The target is a BrnT family toxin from Hyphomicrobium, possibly one domain of it. The binder is an antibody Fv, numbered sequentially along each chain. Its residues are marked heavy or light; unmarked residues are the target's.

Target sequence: MGPAKAATNVVRHGVTFERAKDVFVDQKAIEALDESSSDEERWRILGRSSAGILMVVYTERRGRIRIISARMADKRERKTYLEQE

Starting design: VH: DVQLQESGPSLVKPSQTLSLTCSVTGDSVTSDAWSWIRKFPGNRLEYMGYVSGSGSAYYNPSLKSRISITRDTSKNQYYLDLNSVTTEDTATYYCANAALRYWGQGTLVTVSA VL: DIVLTQSPATLSVTPGNSVSLSCRASQSVSFFLHWYQQKSHESPRLLIKYARVLMSGIPSRFRGRGRGTRFRLSINSVETEDFGMYFCQQKFSRNWTFGGGTKLEIK

In silico complex, binder last:
């Protein structure tokens, strides 16, 4: 999680990587494999944060979660998350 | 709700190919990656591999020469083919999504002459 | 391969007592350690993800702890529906592996 990547995500999506981490402790978060073909799995996690329901794309590298992007959930994603309640 | 159901033969002869189908409802096979897991007698679990939504696959290295995991998007199904089976492949086979959150009921496959 | 060693292999307990199950990894898996319950004739059920996060619908008497190589699952005041097998599982490294399991049975 580099400083330049975090700053770019805030500019593009309005969501900080610090708030994106909330999804990993969300009991109701929904995870799916986003794509994998080379040497890593890329995951989507849809979960609640202090900024609302987020869609976060991440991978694991060297024992750490590397957040690739984070954005607010769209209408369909938000509906999916809320229907499980 | 995502639901998964395994189907296929319960008895396979040594040296044959074990072929199983997993039917997925409540989600598209293109929206996640889909796994096969097996449980041997004695309760040992082994992760076998997955096929991604785009059709790429990952296989457990111990099975790599014998295993194929594929999917059919029009039927919303994915498949396990395990070649050249022996009695040591006798197990309960489960389908599951990549996060291992949703599981099928499991199907016992016995490999016996 | 990352080997997950679960202990004890069998744990006998009277309902109402508390238990703790151990999972030890042969190398660090950070927090990418998950716990599953499997009752007789049922499929595995995800209880705890990322070592500590209890899945929705799982009773609060279950608790996960640990990071790195040493993990524990505790059950406060075991109930009769808790008997069965418990497995830890790592998704830190691609050859994803399960522990050998702990059988929780009535004493």
């Amino acid at each position: 999680m580099g400083p330049a990547k975090a700053a770019t995500n805030v500019v593009r999506h309005g969501v900080t990587f610090e708030r994106a981490k909330d999804v990993f402790v969300d009991q109701k978060a929904i995870e799916a494999l986003d794509e994998s073909s080379s040497d890593e799995e890329r995951w989507r996690i849809l979960g609640r944060s202090s900024a609302g329901i987020l869609m976060v794309v991440y991978t694991e590298r060297r024992g750490r979660i590397r957040i690739i992007s984070a954005r607010m959930a769209d209408k369909r994603e938000r509906k999916t998350y809320l229907e499980q309640e | 709700d995502v639901q998964l159901q395994e189907s296929g033969p319960s008895l396979v002869k040594p040296s044959q190919t074990l072929s199983l189908t997993c039917s997925v409802t409540g989600d598209s096979v293109t929206s996640d990656a889909w796994s096969w897991i097996r449980k041997f007698p004695g309760n040992r679990l082994e992760y076998m591999g997955y096929v991604s939504g785009s059709g790429s696959a990952y296989y457990n290295p111990s099975l790599k020469s014998r295993i194929s995991i594929t999917r059919d998007t029009s039927k919303n199904q994915y498949y396990l083919d395990l070649n050249s089976v022996t009695t040591e492949d006798t197990a309960t086979y489960y389908c599951a999504n990549a996060a291992l959150r949703y599981w099928g009921q499991g199907t016992l496959v016995t490999v016996s002459a | 391969d990352i080997v997950l060693t679960q202990s004890p292999a069998t744990l006998s307990v009277t309902p109402g007592n508390s238990v703790s199950l151990s999972c030890r990894a042969s190398q660090s898996v950070s927090f990418f350690l998950h716990w599953y319950q499997q009752k007789s004739h049922e499929s595995p059920r995800l209880l705890i993800k990322y070592a500590r996060v209890l899945m929705s619908g799982i009773p609060s008497r279950f608790r996960g702890r640990g990071r790195g190589t040493r993990f524990r699952l505790s059950i406060n005041s075991v109930e009769t529906e808790d008997f069965g097998m418990y497995f830890c599982q790592q998704k830190f490294s691609r050859n994803w592996t399960f522990g050998g399991g702990t059988k929780l049975e009535i004493k």

The site combines hydrophobic residues (F24, V25, L33, W43, I65) with glutamates (E31, E35, E41, E60) and a loop bearing Q27. Every structure here is computed, and every verdict on binding is a prediction, never a measurement.

What happens when the starting design, our first baseline, receives heavy D32I and light W96K? Heavy D32 touches A32 and hydrogen-bonds to the L33 backbone; light W96 lies against E41 and W43.

Result: The variant is predicted to bind better and becomes the baseline. Light K96 forms a salt bridge with E41, while heavy I32 only grazes E35. The pose shifts, bringing heavy S52 and G53 into hydrogen bonds with E35 and breaking those to R44 and G63. The new charge pair probably helps, though neither swap is tested alone.

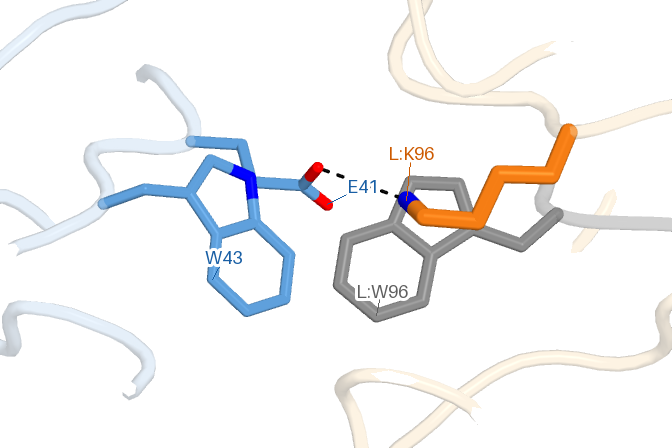
Light W96K beside E41 and W43, with the old side chain gray, the new one orange and target residues blue. The close-ups each come from a single predicted structure, whose polar contacts are dashed; some don't hold up in repeat predictions, and the text doesn't count them.

How about heavy Y50I with light K91R? Heavy Y50 rests on L33, and light K91 pairs with E31, contacts W43 and hydrogen-bonds to Y58.

Result: This pair is predicted to bind far worse, with no reliable pose. Arginine keeps the charge, but its broader tip may not fit, or isoleucine may replace the ring poorly.

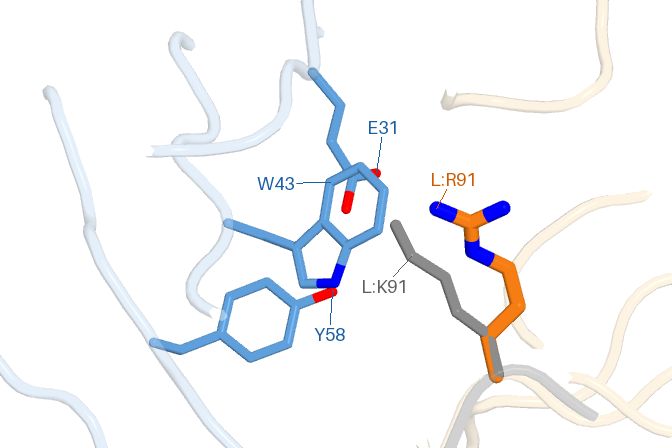
Light K91R, overlaid on the baseline pose, with E31, W43 and Y58.

What do light Y50V and S56L do? The tyrosine meets F24 and hydrogen-bonds to E31 and Y58, while the serine just brushes Q27.

Result: Predicted binding is far worse, and no convincing complex emerges. Valine has neither ring nor hydroxyl, making it the likelier cause.

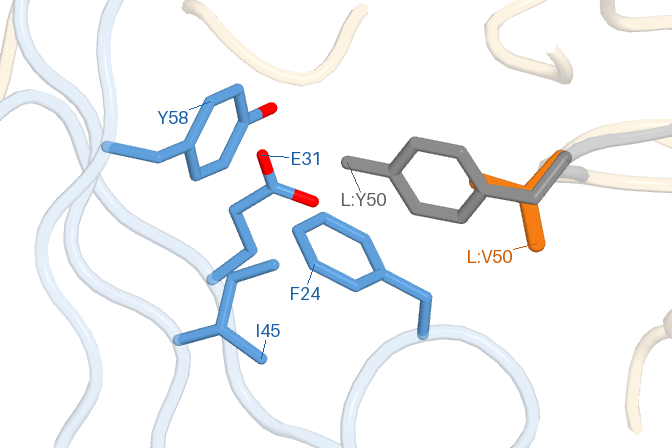
Light Y50V, overlaid on the baseline pose, with F24, E31, I45 and Y58.

Suppose we make light V53R and R94L? The valine sits against V25 and Q27; the arginine lies along E41 in a salt bridge.

Result: The design is predicted to bind far worse and cannot be placed with confidence. Leucine cannot pair with E41, and arginine may crowd the spot beside V25.

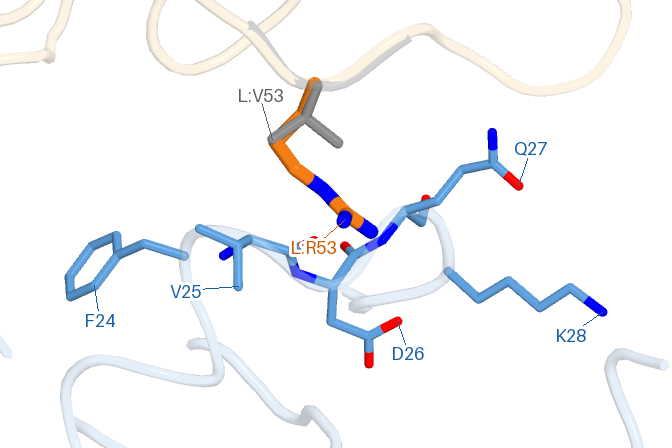
Light V53R, overlaid on the baseline pose, near V25, D26 and Q27.

Where do heavy I32N and light F92L take us? Heavy I32 skims E35, and light F92 covers E60, G63 and I65.

Result: This round is predicted to bind better, and both swaps join the baseline. Light L92 keeps the same three partners and heavy N32 only brushes A32, so the contacts do not explain the gain.

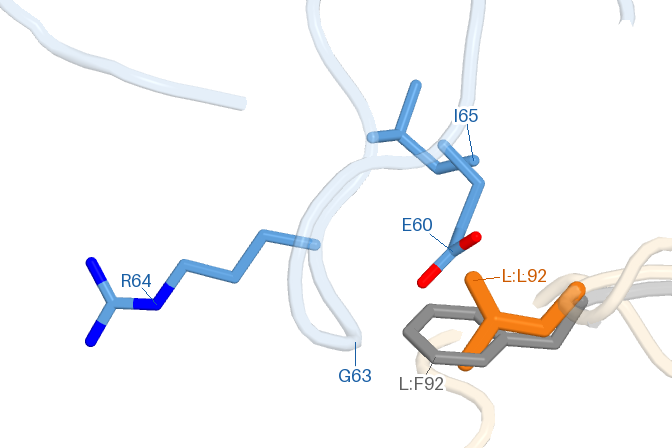
Light F92L with E60, G63, R64 and I65.

What about heavy S54Q and light S56K? Heavy S54 hydrogen-bonds to E35 through backbone and side chain, and light S56 now hydrogen-bonds to Q27.

Result: Predicted binding is about the same, so the baseline stays. Heavy Q54 hardly reaches E35, and light K56 leans on Q27. The lost hydrogen bonds appear dispensable.

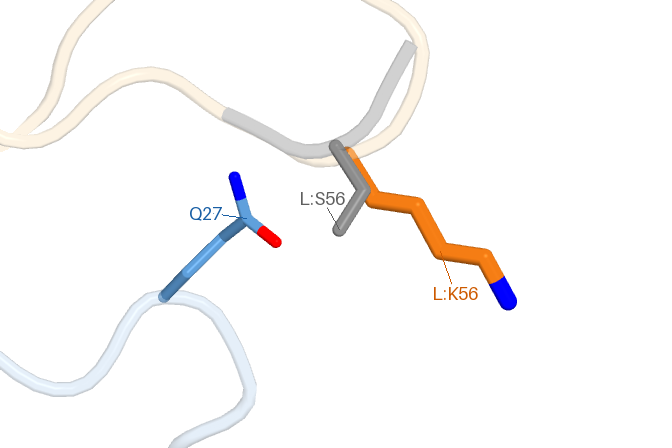
Light S56K beside Q27.

How does light S56G fare alongside light K96N? The serine bonds to Q27, and the lysine pairs with E41.

Result: The variant is predicted to bind far worse, without a dependable pose. Since light position 56 has just tolerated a change, suspicion falls on asparagine, which offers neither lysine's charge nor the original tryptophan's broad surface.

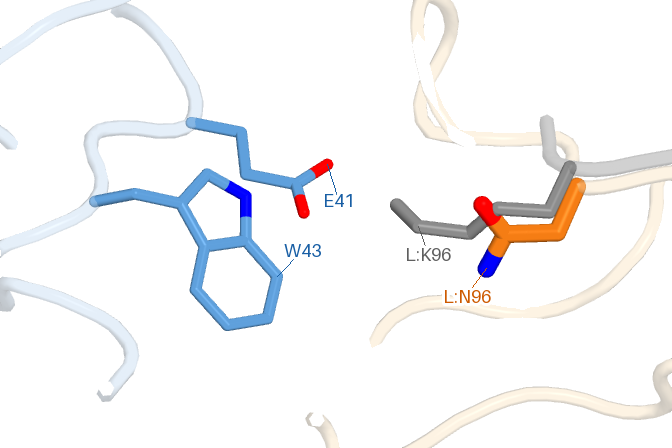
Light K96N with E41 and W43.

What follows from light Y50R and R94K? The tyrosine engages F24, E31 and Y58, and the arginine pairs with E41.

Result: Together they are predicted to bind worse. Light R50 touches F24, bonds to its backbone and pairs with E31, but loses Y58. Light K94 hydrogen-bonds to S36 and the S37 backbone, touching E41 without a salt bridge. Light F31 and F32 leave F24, so the new polar contacts may not repay the lost packing.

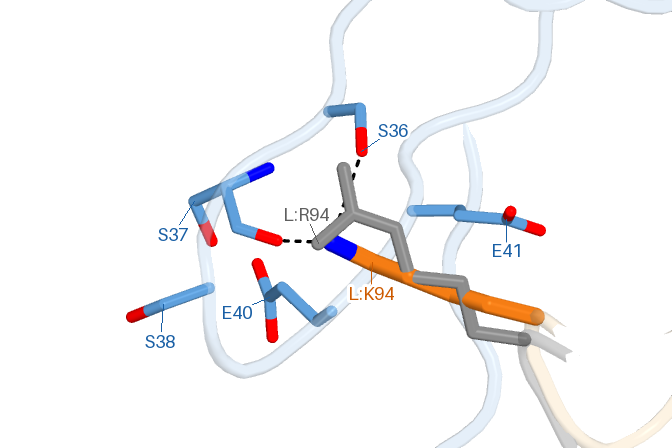
Light R94K, with the old binder overlaid on the new pose, near S36, S37 and E41.

And heavy A99G with light R94F? The alanine sits at the fringe of E31 and W43, while the arginine holds E41.

Result: Binding is predicted to be far worse, and the pose is uncertain. Losing the charge opposite E41 is a plausible cause, though glycine could also loosen the heavy loop.

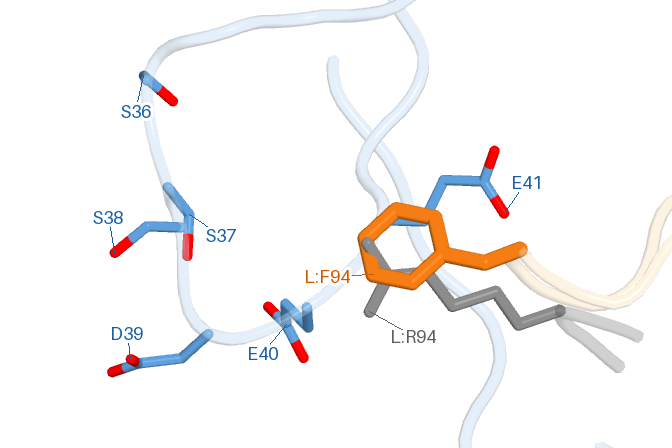
Light R94F beside the stretch from S36 to E41.

What if we combine heavy A33V and light L92S? The alanine touches L33; the leucine spans E60, G63 and I65.

Result: The pair is predicted to bind far worse, with no trustworthy placement. Serine gives up nonpolar surface, and valine may be too bulky against L33.

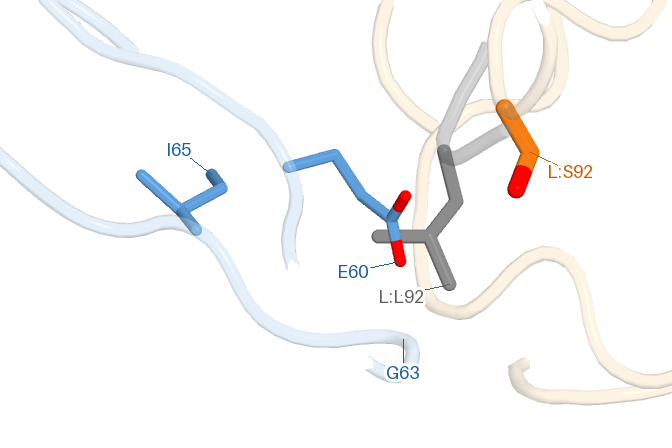
Light L92S with E60, G63 and I65.

What comes of light L54Q and S56G? Both old residues hydrogen-bond to Q27, the leucine through its backbone.

Result: Predicted binding is essentially unchanged, and the baseline stands. Light Q54 keeps the backbone bond, which needs no particular side chain, while light G56 hardly contacts Q27. This tolerance further implicates light K96N in the earlier round with S56G.

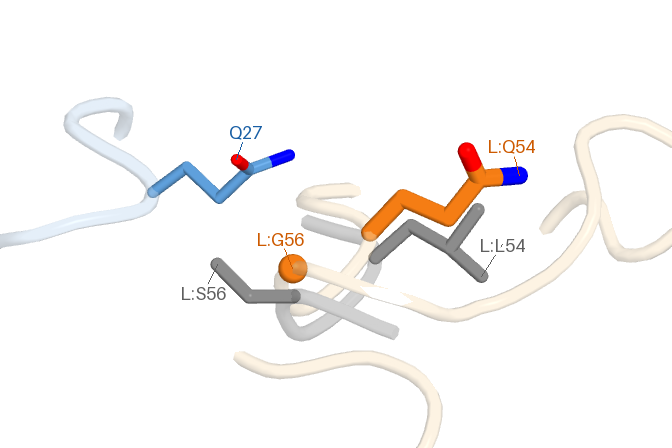
Light L54Q and S56G around Q27.

How do light L54Y and L92P compare? Light L54 makes that backbone bond to Q27, and light L92 meets E60, G63 and I65.

Result: They are predicted to bind far worse. The backbone bond survives, but light P92 retains only E60. Light R94 loses its salt bridge, and light F31 and F32 leave F24. Proline may distort the loop that also carries light R94.

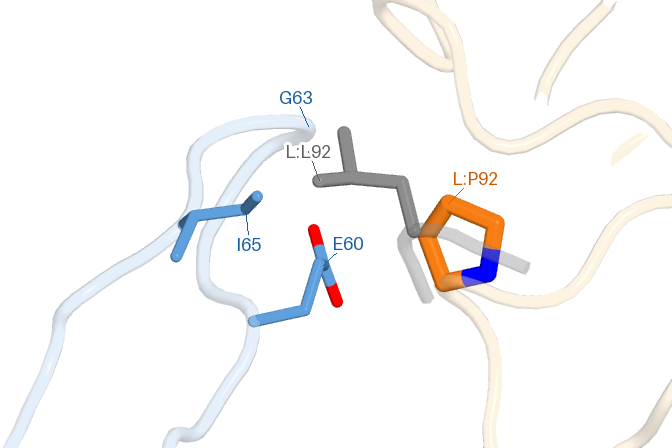
Light L92P with E60, G63 and I65.

What of heavy S54Y with light L92I? The serine bonds twice to E35, and the leucine reaches E60, G63 and I65.

Result: This design is predicted to bind far worse. Heavy Y54 rests on E35 without hydrogen bonds, and light I92 misses I65. Losing the E35 bonds was tolerated before, so tyrosine's bulk or isoleucine's branching near the backbone seems more likely responsible.

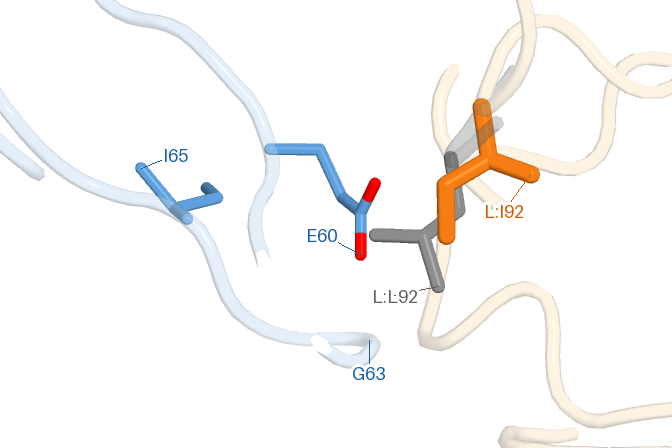
Light L92I with E60, G63 and I65.

What happens with light F31R and R94A? The phenylalanine lies against F24, and the arginine pairs with E41.

Result: The prediction is far worse binding, with no settled pose. An aromatic contact and a charge pair are removed together, and either could matter.

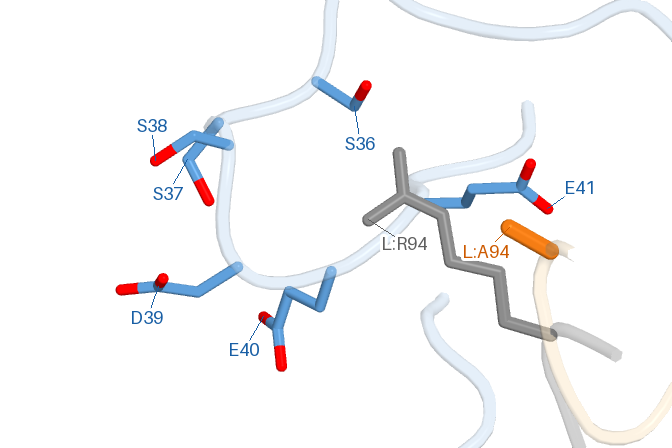
Light R94A beside the stretch from S36 to E41.

How does the design respond to light S30D and F32G? The serine has no steady contact, while the phenylalanine touches F24, Y58 and I65.

Result: It is predicted to bind better and becomes the baseline. Light D30 lies against R64 and I65 and hydrogen-bonds to the I65 backbone; light G32 only skims I65. Light S28 gains a bond to the G63 backbone and light F31 reaches I65, while light L92 leaves G63. Removing the ring may let the loop settle closer, with aspartate suiting the positive R64 nearby.

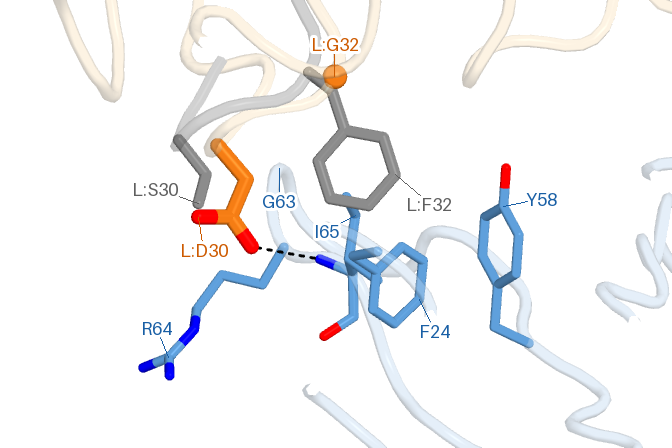
Light S30D and F32G with F24, Y58, G63, R64 and I65.

What about light D30L and K96M? The aspartate engages R64 and I65, and the lysine pairs with E41.

Result: These swaps are predicted to bind far worse, leaving no credible pose. Both roughly preserve size but remove charge, suggesting that polar chemistry matters at one or both positions.

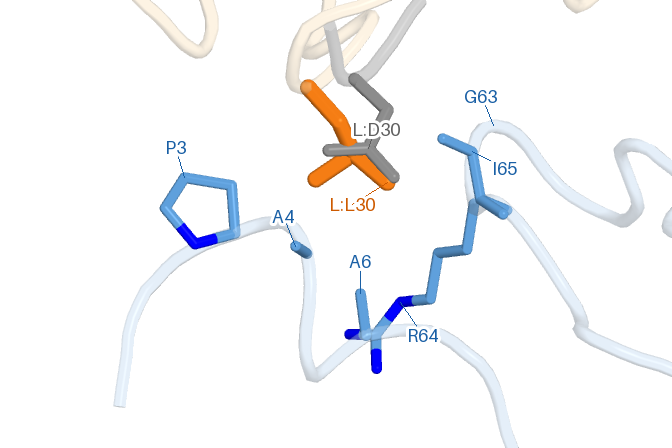
Light D30L near G63, R64 and I65.

Suppose we try light F31P and L92F? Light F31 touches F24 and I65; light L92 touches E60 and I65.

Result: Predicted binding is far worse. Light F92 spreads from E60 to G63, but light P31 loses F24, and light S28 and D30 lose their hydrogen bonds. Phenylalanine was workable at light position 92 earlier, so proline disturbing its own loop is the likelier cause.

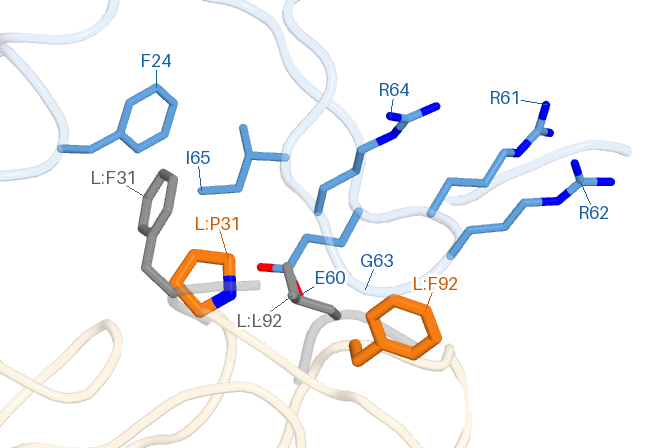
Light L92F and F31P with F24 and the stretch from E60 to I65.

What do light V53H and M55N bring? The valine contacts V25 and Q27, and the methionine grazes Q27.

Result: The variant is predicted to bind far worse. Light H53 keeps only V25, and light N55 remains marginal. Light L54 loses its bond to Q27, although light K49 gains one to that residue's backbone. Histidine may fit this spot less snugly than valine.

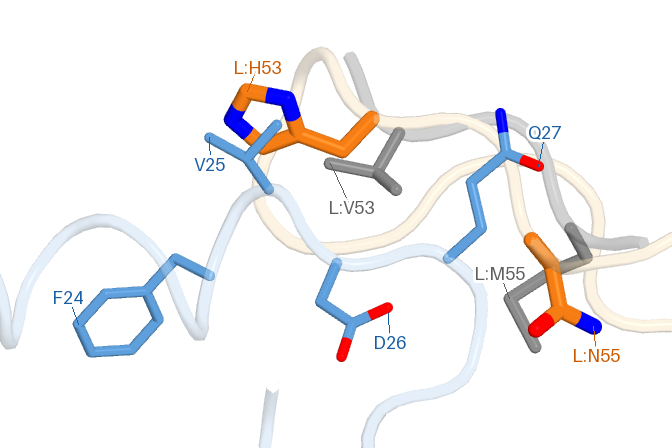
Light V53H and M55N near V25, D26 and Q27.

The best design overall is the baseline from round 15, carrying heavy D32N and light S30D, F32G, F92L and W96K. It is predicted to bind far better than the start, with a confidently modelled interface.

Final design: VH: DVQLQESGPSLVKPSQTLSLTCSVTGDSVTSNAWSWIRKFPGNRLEYMGYVSGSGSAYYNPSLKSRISITRDTSKNQYYLDLNSVTTEDTATYYCANAALRYWGQGTLVTVSA VL: DIVLTQSPATLSVTPGNSVSLSCRASQSVDFGLHWYQQKSHESPRLLIKYARVLMSGIPSRFRGRGRGTRFRLSINSVETEDFGMYFCQQKLSRNKTFGGGTKLEIK

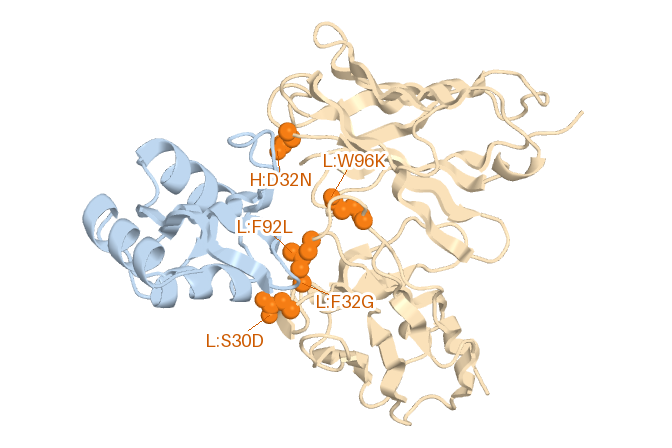
The whole final complex, target pale blue and binder pale orange, with side chains that differ from the start as orange spheres.

So what does this target want? With swaps always paired, each position's role remains an inference. The predictions favor positive side chains facing the glutamates: light K91 at E31, and light R94 and K96 at E41. They favor aromatic light F31 and Y50 against F24, compact light V53 by V25, and light L92 over E60 and I65. Near R64 and I65, they favor light D30 together with glycine at light position 32. Heavy A33 and Y50 cover L33, while heavy position 54 and light positions 54 and 56 allow some variation.

The predictions argue against neutral replacements for light R94 or K96, proline at light positions 31 or 92, and larger polar residues at light position 53. Even swaps as conservative as light K91R, R94K and L92I appear only in variants predicted to bind worse.